# Mutating a nanobody against 50S ribosomal protein L7ae

The target was 50S ribosomal protein L7ae.

Target sequence: MSSSGNSSPSKNSFLPPKSRRRMRMTNKALSNLGMAMRAGKVITGDETVLKAVRQGKARLVLVAADASDNTKKKYRDKCSSYGVPLAEAFTRDSLGQALGKEERVIVAITDSGFANMIRGQLSQNTEVEYID

Starting nanobody (VHH) sequence: QVQLVESGGGLVQAGGSLRLSCVVSGSINSIYILGWYRQAPGKQRELVAAINSDGSTYYVDSVKGRFTISKDNAKKTVYLQMNSLKPEDTADYFCNLDQFLPKNTEVWGQGTQVTVSS

Folding the sequences together gives this model.
Amino acid sequence: MSSSGNSSPSKNSFLPPKSRRRMRMTNKALSNLGMAMRAGKVITGDETVLKAVRQGKARLVLVAADASDNTKKKYRDKCSSYGVPLAEAFTRDSLGQALGKEERVIVAITDSGFANMIRGQLSQNTEVEYID
Amino acid sequence: QVQLVESGGGLVQAGGSLRLSCVVSGSINSIYILGWYRQAPGKQRELVAAINSDGSTYYVDSVKGRFTISKDNAKKTVYLQMNSLKPEDTADYFCNLDQFLPKNTEVWGQGTQVTVSS
């Protein structure tokens, strides 16, 4: 039984929800990942990233959030062993899009400036402020 | 359809300055990178400077301190201020727009020649 929908604006219609604010911060991080790629500061591919981690060239590793648990554990363990920061962020599709490529599971950022900026932007747990 | 039109190239003596402009016609997504690339004869095209939608910038080492990228959102224009020009800066300079989400698009301008004489 369908009914005609009535929507009335609420006082909360002007406040971004948590998911919208996280999507905006994720979009900034994605844009800066794209810039890092164009600057030649991104490596992708399983063996290439693992080699960069072992060689101390990786400053931040990103694993697609929609990767399997086994994949995420593999990179967590490797990055932890070598003291490389890791973030689980984006989807395989959006990672690939930022790089101008097809789907990507894993990327490494090799520049500390880009890595620090992107890591800060990916922080989903900004305990300081959500606009509610 | 998005188009990029560069201007401001020309002949300048070493030590001089030029300001390149790139006007974007059409719709720009909220997530983008605007960049200046250059290509000298016999060399590969290289990124010179970029600015993204949040205002973050990048410069290749050879131009740091001499070149400044900026944008004017209202005019949909990106600028490259080139100071202390050197003969090795001689190249075709290309504007590039790289847009993400919801769909990737990439657009190049036709280029503007910069020639720096000694």

Nothing was measured at the bench: all structures and effects on binding described here were computational predictions.

## Design 1: position 56 in CDR2

Mutating binder serine 56 to phenylalanine (residues are numbered sequentially along each chain) was disfavored by the calculation, so the starting nanobody remained the reference, meaning the best design so far. Ser56 had only grazed the target's Asn32, Met35 and Met117. With Phe56, the binder could not be placed reliably on the target. A large nonpolar ring may have been hard to accommodate beside the polar Asn32.

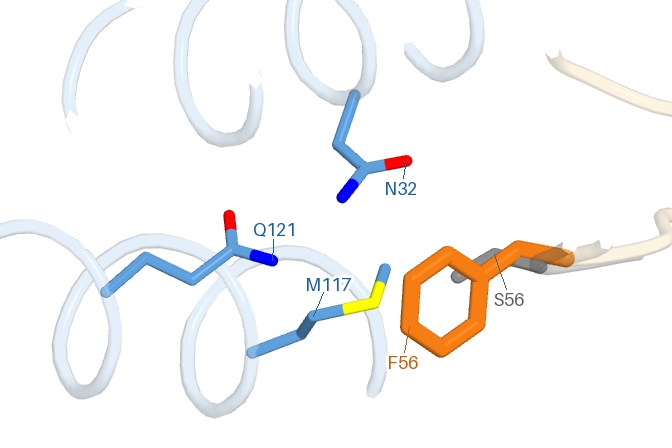
Binder serine 56 (gray) to phenylalanine (orange), with target Asn32, Met117 and Gln121 in blue. The close-ups each come from a single predicted structure, whose polar contacts are dashed; only those that persist from model to model count as bonds in the text.

## Design 2: position 31 in CDR1

The calculation strongly disfavored changing binder isoleucine 31 to histidine, and the mutation was dropped. Ile31 had rested against Asn27 in a target helix, whereas the histidine variant had no dependable binding geometry. The broad, polar imidazole ring possibly fitted this spot poorly, although there were no trustworthy new contacts to show why.

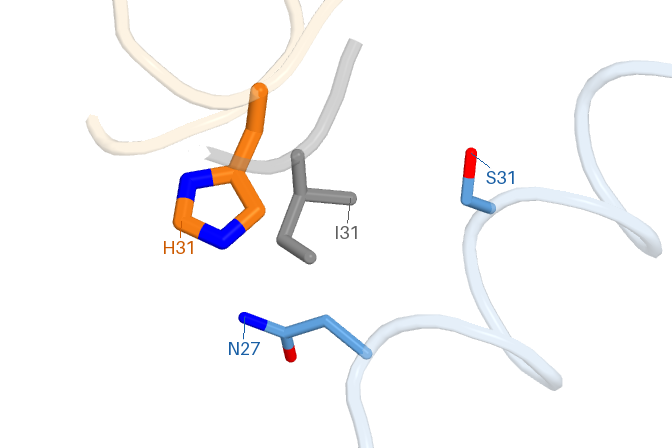
Binder isoleucine 31 to histidine, beside target Asn27 and Ser31.

## Design 3: position 50 in CDR2

Binder alanine 50 to proline was heavily disfavored, leaving the reference unchanged. The methyl group of Ala50 had sat against the target's Met35, and with proline the arrangement of the complex became uncertain. Proline restricts the backbone and lacks an amide hydrogen, so it may have distorted the strand that leads into the CDR2 loop.

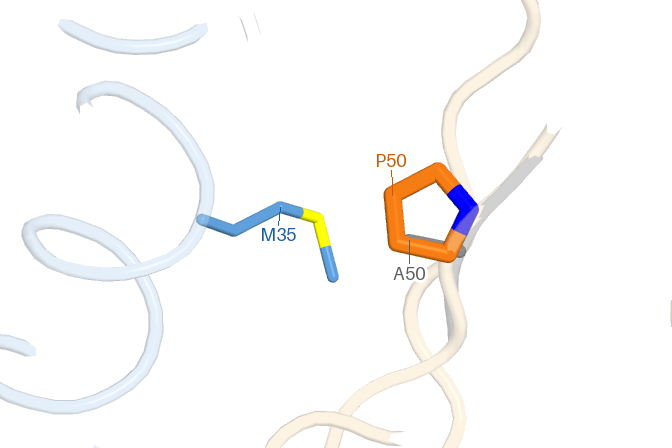
Binder alanine 50 to proline near target Met35, with the variant superimposed on the reference pose.

## Design 4: position 31 in CDR1

Changing binder isoleucine 31 to glutamine was disfavored by a wide margin and was not kept. In place of a complex with Ile31 against the target's Asn27, the model offered no arrangement that could be trusted. Glutamine and histidine are both polar and reach farther than isoleucine, which suggested that this combination was unwelcome here.

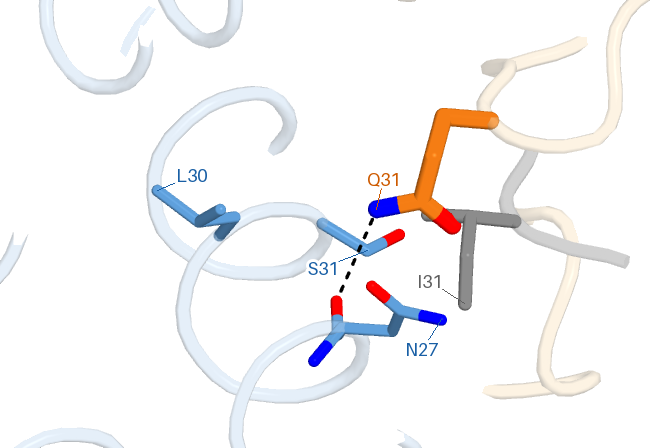
Binder isoleucine 31 to glutamine, with target Asn27, Leu30 and Ser31.

## Design 5: position 56 in CDR2

The calculation favored binder serine 56 to aspartate, and this design became the reference. Where serine had only skimmed the surface, Asp56 settled against the target's Asn32 and formed a hydrogen bond with it. A carboxylate is a good acceptor for an asparagine amide, which probably explained why aspartate suited a site where phenylalanine had not.

The gain came despite losses elsewhere: binder Tyr58 no longer lay against target Met35, and binder Asn104 lost its hydrogen bond to the backbone of target Gln97.

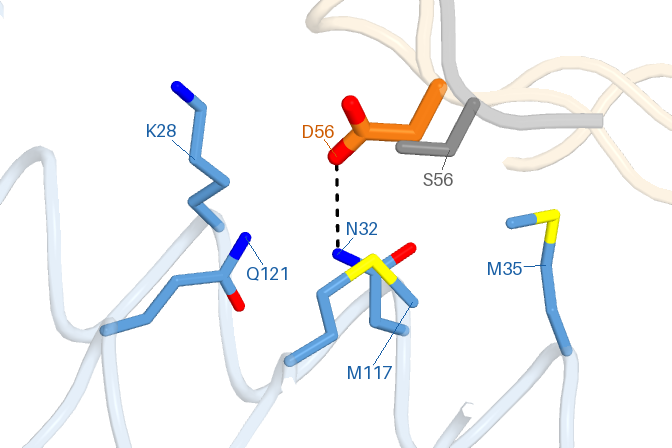
Binder serine 56 to aspartate, among target Lys28, Asn32, Met35, Met117 and Gln121.

## Design 6: position 98 in CDR3

Binder aspartate 98 to phenylalanine was favored and joined Asp56 in the reference. Asp98 had formed a salt bridge with the target's Arg38. Phe98 instead lay against that arginine and against Gly100 in a target loop, while binder Asn104 regained its hydrogen bond to the backbone of target Gln97.

Besides its charge, arginine offers an aliphatic stem and a flat guanidinium group. Covering these with a ring may have been worth more than a salt bridge that had to compete with water.

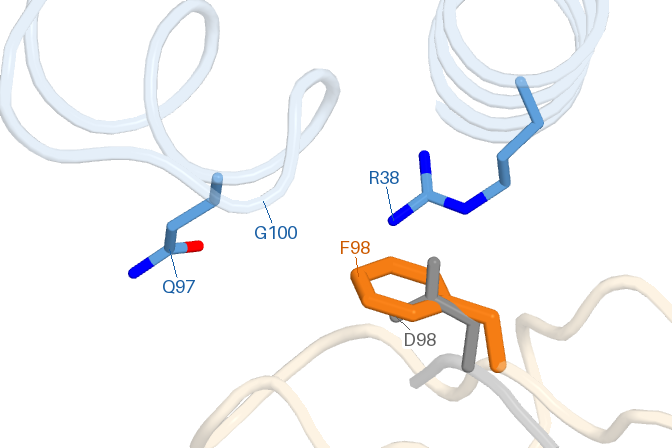
Binder aspartate 98 to phenylalanine, with target Arg38, Gln97 and Gly100.

## Design 7: position 31 in CDR1

Mutating binder isoleucine 31 to serine was neither favored nor disfavored, so the reference kept isoleucine. The serine had no lasting contact to replace the one with target Asn27. Binder Asn52 also lost its packing with target Met35, as did binder Phe100 with target Gln97. The isoleucine contact thus seemed dispensable, and the trouble with histidine and glutamine more likely came from fitting in a larger polar group.

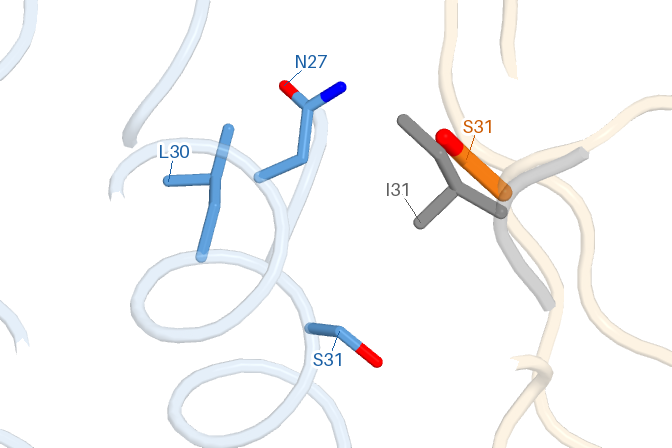
Binder isoleucine 31 to serine, near the target's Asn27, Leu30 and Ser31.

## Design 8: position 101 in CDR3

The calculation was essentially indifferent to binder leucine 101 to arginine, which was not carried forward. Leu101 had only brushed the target's Gln97, while Arg101 made a hydrogen bond to target Ser94. Elsewhere, binder Asp56 gained a salt bridge with target Lys28, and binder Asn52 came away from target Met35. The new polar contacts may have only just repaid the cost of desolvating and ordering flexible, charged side chains.

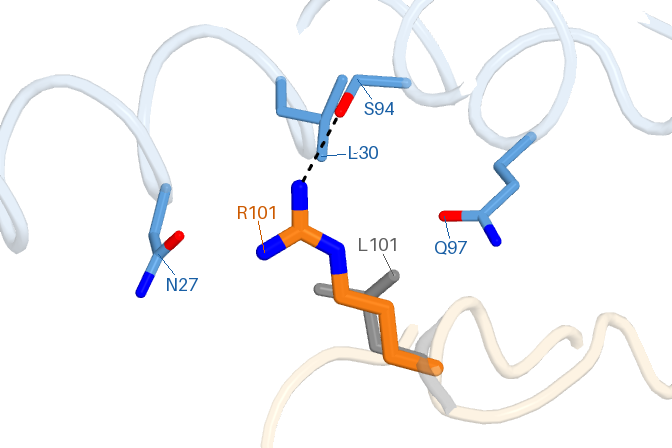
Binder leucine 101 to arginine, with target Asn27, Leu30, Ser94 and Gln97.

## Design 9: position 101 in CDR3

Binder leucine 101 to methionine came out about level with the reference, which stayed in place. Met101 reached toward the target's Asn27 and Leu30 as well as Gln97, but its contacts were glancing, like leucine's. Similar results for leucine, arginine and methionine suggested that this side chain sat at a tolerant edge of the interface.

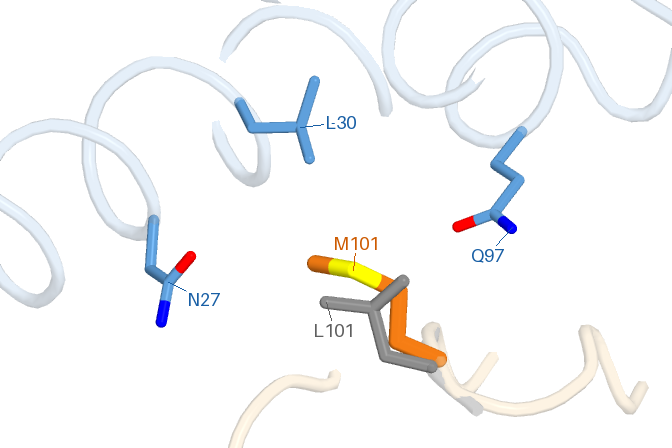
Binder leucine 101 to methionine, beside target Asn27, Leu30 and Gln97.

## Design 10: position 54 in CDR2

Changing binder aspartate 54 to asparagine made no appreciable difference to the calculation and was not adopted. Both side chains leaned on the target's Lys28. Binder Asp56 picked up contact with target Met117, while binder Phe98 lost touch with target Gly100. Since asparagine kept the shape and removed the charge, attraction between Asp54 and the lysine had apparently contributed little.

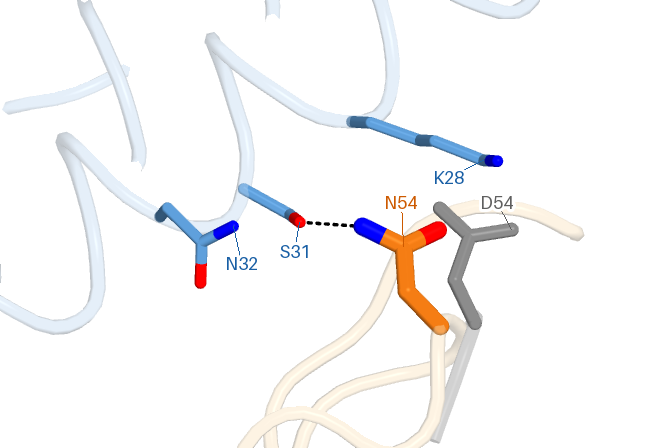
Binder aspartate 54 to asparagine, with target Lys28, Ser31 and Asn32.

## Design 11: position 58 in CDR2

Binder tyrosine 58 to methionine was strongly disfavored by the calculation, and tyrosine was retained. In this comparison both residues lay against the target's Met35, Ala39 and Phe114, and the only contact lost was between binder Phe98 and target Gly100. The contacts therefore did not explain so large an effect. A rigid aromatic ring may have covered this hydrophobic patch more fully than a slender, flexible chain.

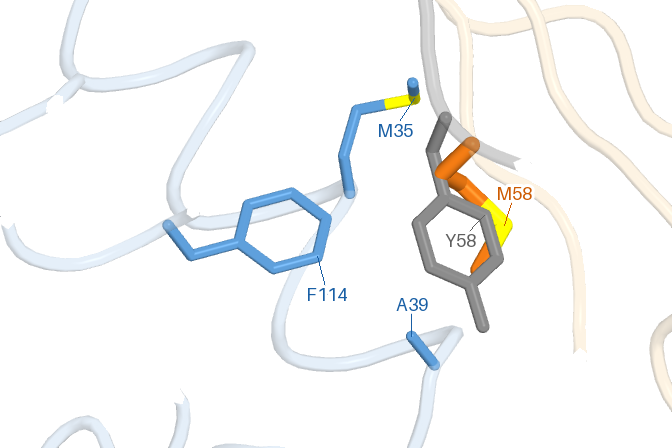
Binder tyrosine 58 to methionine, with target Met35, Ala39 and Phe114.

## Design 12: position 50 in CDR2

The calculation disfavored binder alanine 50 to phenylalanine, and the reference stood. Phe50 extended beyond alanine's partner, target Met35, to target Arg38 and Ala39. Binder Asn96 gained a hydrogen bond to that arginine, and binder Asp56 met target Met117. However, the binder's Leu47, Phe98 and Phe100 lost their packing with the target's Arg38, Gly100 and Gln97, respectively. The ring seemed to make room for itself at its neighbors' expense.

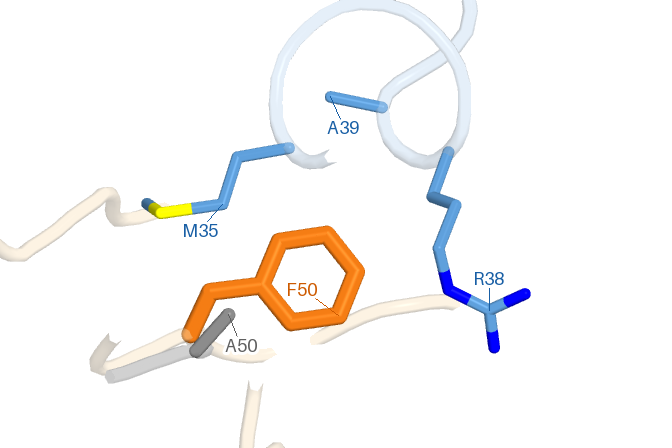
Binder alanine 50 to phenylalanine, next to target Met35, Arg38 and Ala39.

## Design 13: position 98 in CDR3

Mutating binder phenylalanine 98 to arginine was sharply disfavored, and the design was set aside. The ring had covered the target's Arg38 and Gly100, whereas the arginine variant yielded no credible model of the complex. Charge repulsion was a plausible cause, since the mutation would have put a positive group near the target's Arg38 and Lys101 while also removing the aromatic packing.

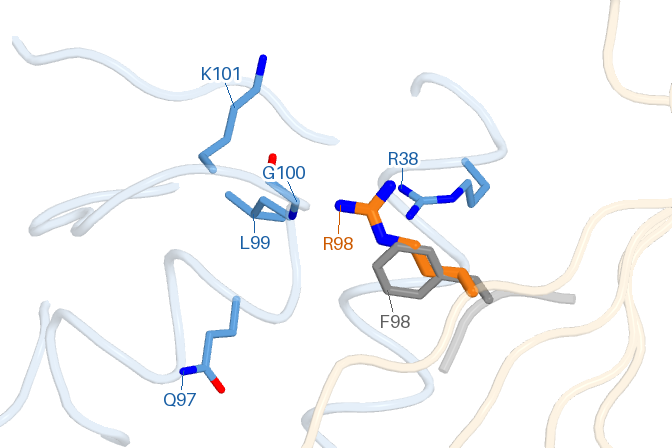
Binder phenylalanine 98 to arginine, with target Arg38, Gln97, Leu99, Gly100 and Lys101.

## Design 14: position 33 in CDR1

Binder isoleucine 33 to glutamine was disfavored and went no further. Ile33 had nestled against the target's Gly34 and Met35, but Gln33 kept only the methionine. Binder Asn52 lost a hydrogen bond to target Ser31 and binder Phe98 parted from target Gly100, although binder Asp56 gained contact with target Met117. Glycine leaves a shallow hollow on a helix, which a branched hydrophobic side chain probably filled better than an amide.

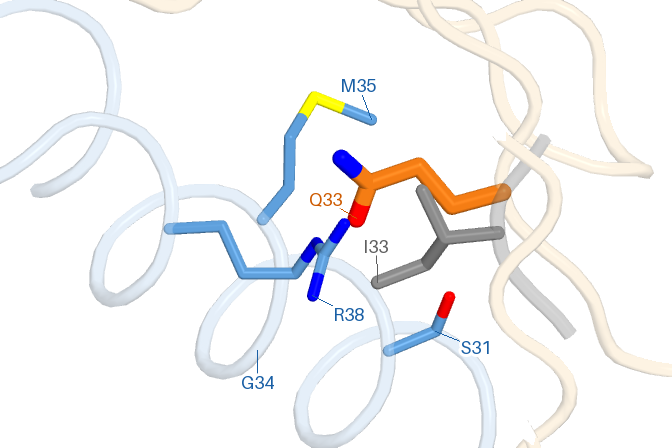
Binder isoleucine 33 to glutamine, near target Ser31, Gly34, Met35 and Arg38.

## Design 15: position 54 in CDR2

For binder aspartate 54 to glycine, the calculation showed no real preference, and the reference was unchanged. Gly54 gave up the contact with target Lys28 and found no consistent partner, while binder Asp56 came to rest on target Met117. That the whole side chain could go without apparent cost supported the inference that Asp54 had been doing little.

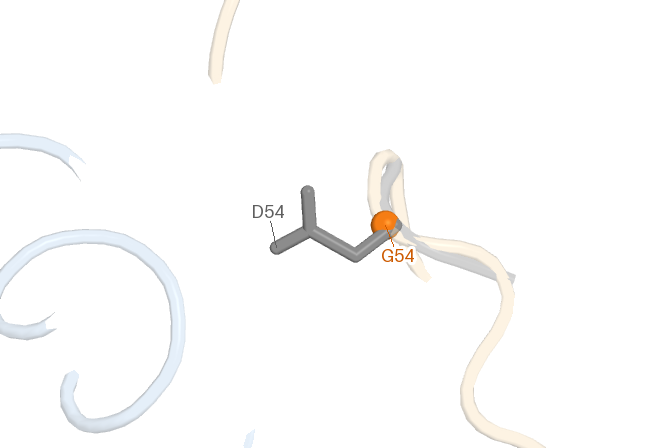
Binder aspartate 54 to glycine, with the reference binder superimposed on the new pose and no target residue near enough to draw.

## Design 16: position 54 in CDR2

Binder aspartate 54 to phenylalanine was strongly favored by the calculation and entered the reference alongside Asp56 and Phe98. Aspartate had rested only on the target's Lys28, whereas Phe54 spread across target Arg24, Asn27, Lys28 and Ser31. In CDR3, binder Leu101 and Pro102 also gained backbone hydrogen bonds to target Gln97.

Although this stretch of helix is polar, the long stems of arginine and lysine can support a ring. Phenylalanine probably used surface that aspartate, asparagine and glycine were too small to cover, and may have helped seat CDR3 as well.

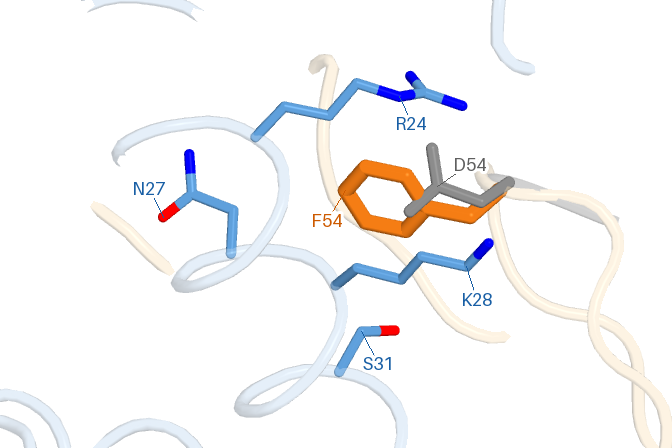
Binder aspartate 54 to phenylalanine by target Arg24, Asn27, Lys28 and Ser31, with the earlier binder superimposed on the new pose.

## Design 17: position 98 in CDR3

The calculation disfavored binder phenylalanine 98 to leucine, so phenylalanine stayed. Phe98 had touched the target's Arg38, Ala98 and Gly100, and Leu98 held on to the arginine alone. Hydrophobic character was apparently not enough, and the ring's length and flat face may have been needed to span from the arginine to the target loop.

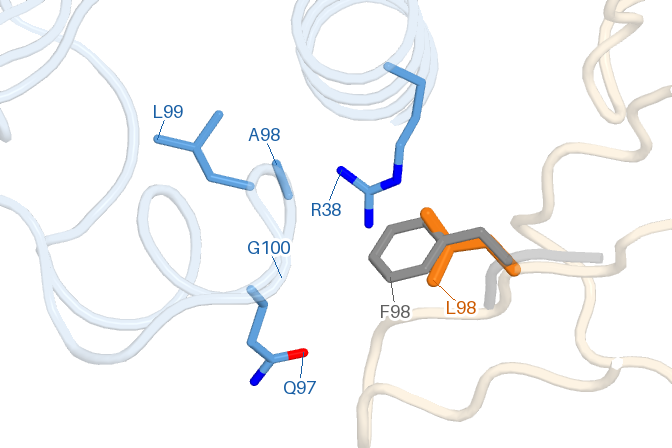
Binder phenylalanine 98 to leucine, with the target's Arg38, Gln97, Ala98, Leu99 and Gly100.

## The final design

Design 16 was the best overall, combining serine 56 to aspartate, aspartate 98 to phenylalanine and aspartate 54 to phenylalanine. The calculation strongly favored it over the starting nanobody, and its interface was predicted with confidence.

Final sequence: QVQLVESGGGLVQAGGSLRLSCVVSGSINSIYILGWYRQAPGKQRELVAAINSFGDTYYVDSVKGRFTISKDNAKKTVYLQMNSLKPEDTADYFCNLFQFLPKNTEVWGQGTQVTVSS

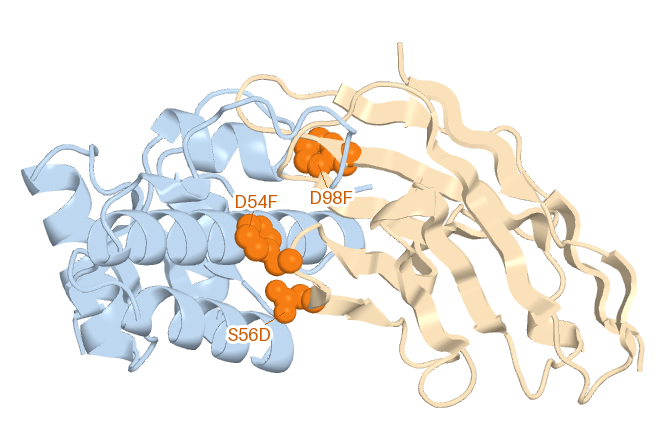
The whole final complex, with the target in pale blue, the binder in pale orange and the side chains that differ from the start as orange spheres.

## What the target wants from a binder

The predictions favored aromatic rings along the target's helical surface from Arg24 to Ala39. Binder Phe54, the source of the largest gain, covered the end around target Arg24 and Lys28. At the other end, binder Tyr58 lay on target Ala39 and Phe114, and binder Phe98 bridged target Arg38 and Gly100. At binder positions 54 and 98, phenylalanine was preferred to aspartate even though the partners included positively charged residues.

Between the rings, the predictions favored compact side chains: a branched, hydrophobic binder Ile33 over target Gly34 and Met35, a small binder Ala50 against the same methionine, and a hydrogen bond acceptor, binder Asp56, facing target Asn32. The modelled interface also included binder Asn52 hydrogen bonding to target Ser31 and Asn32, binder framework Leu47 on target Arg38 and Ala39, and binder Phe100, Leu101, Pro102 and Asn104 around target Gln97. Of this supporting group only position 101 was varied, and its side chain mattered little.

The binder substitutions to avoid, according to the predictions, were histidine or glutamine at 31 (where serine was tolerated), glutamine at 33, proline or phenylalanine at 50, phenylalanine at 56, methionine at 58, and leucine or especially arginine at 98. Added bulk appeared to be favored where it covered unused target surface without dislodging neighboring contacts.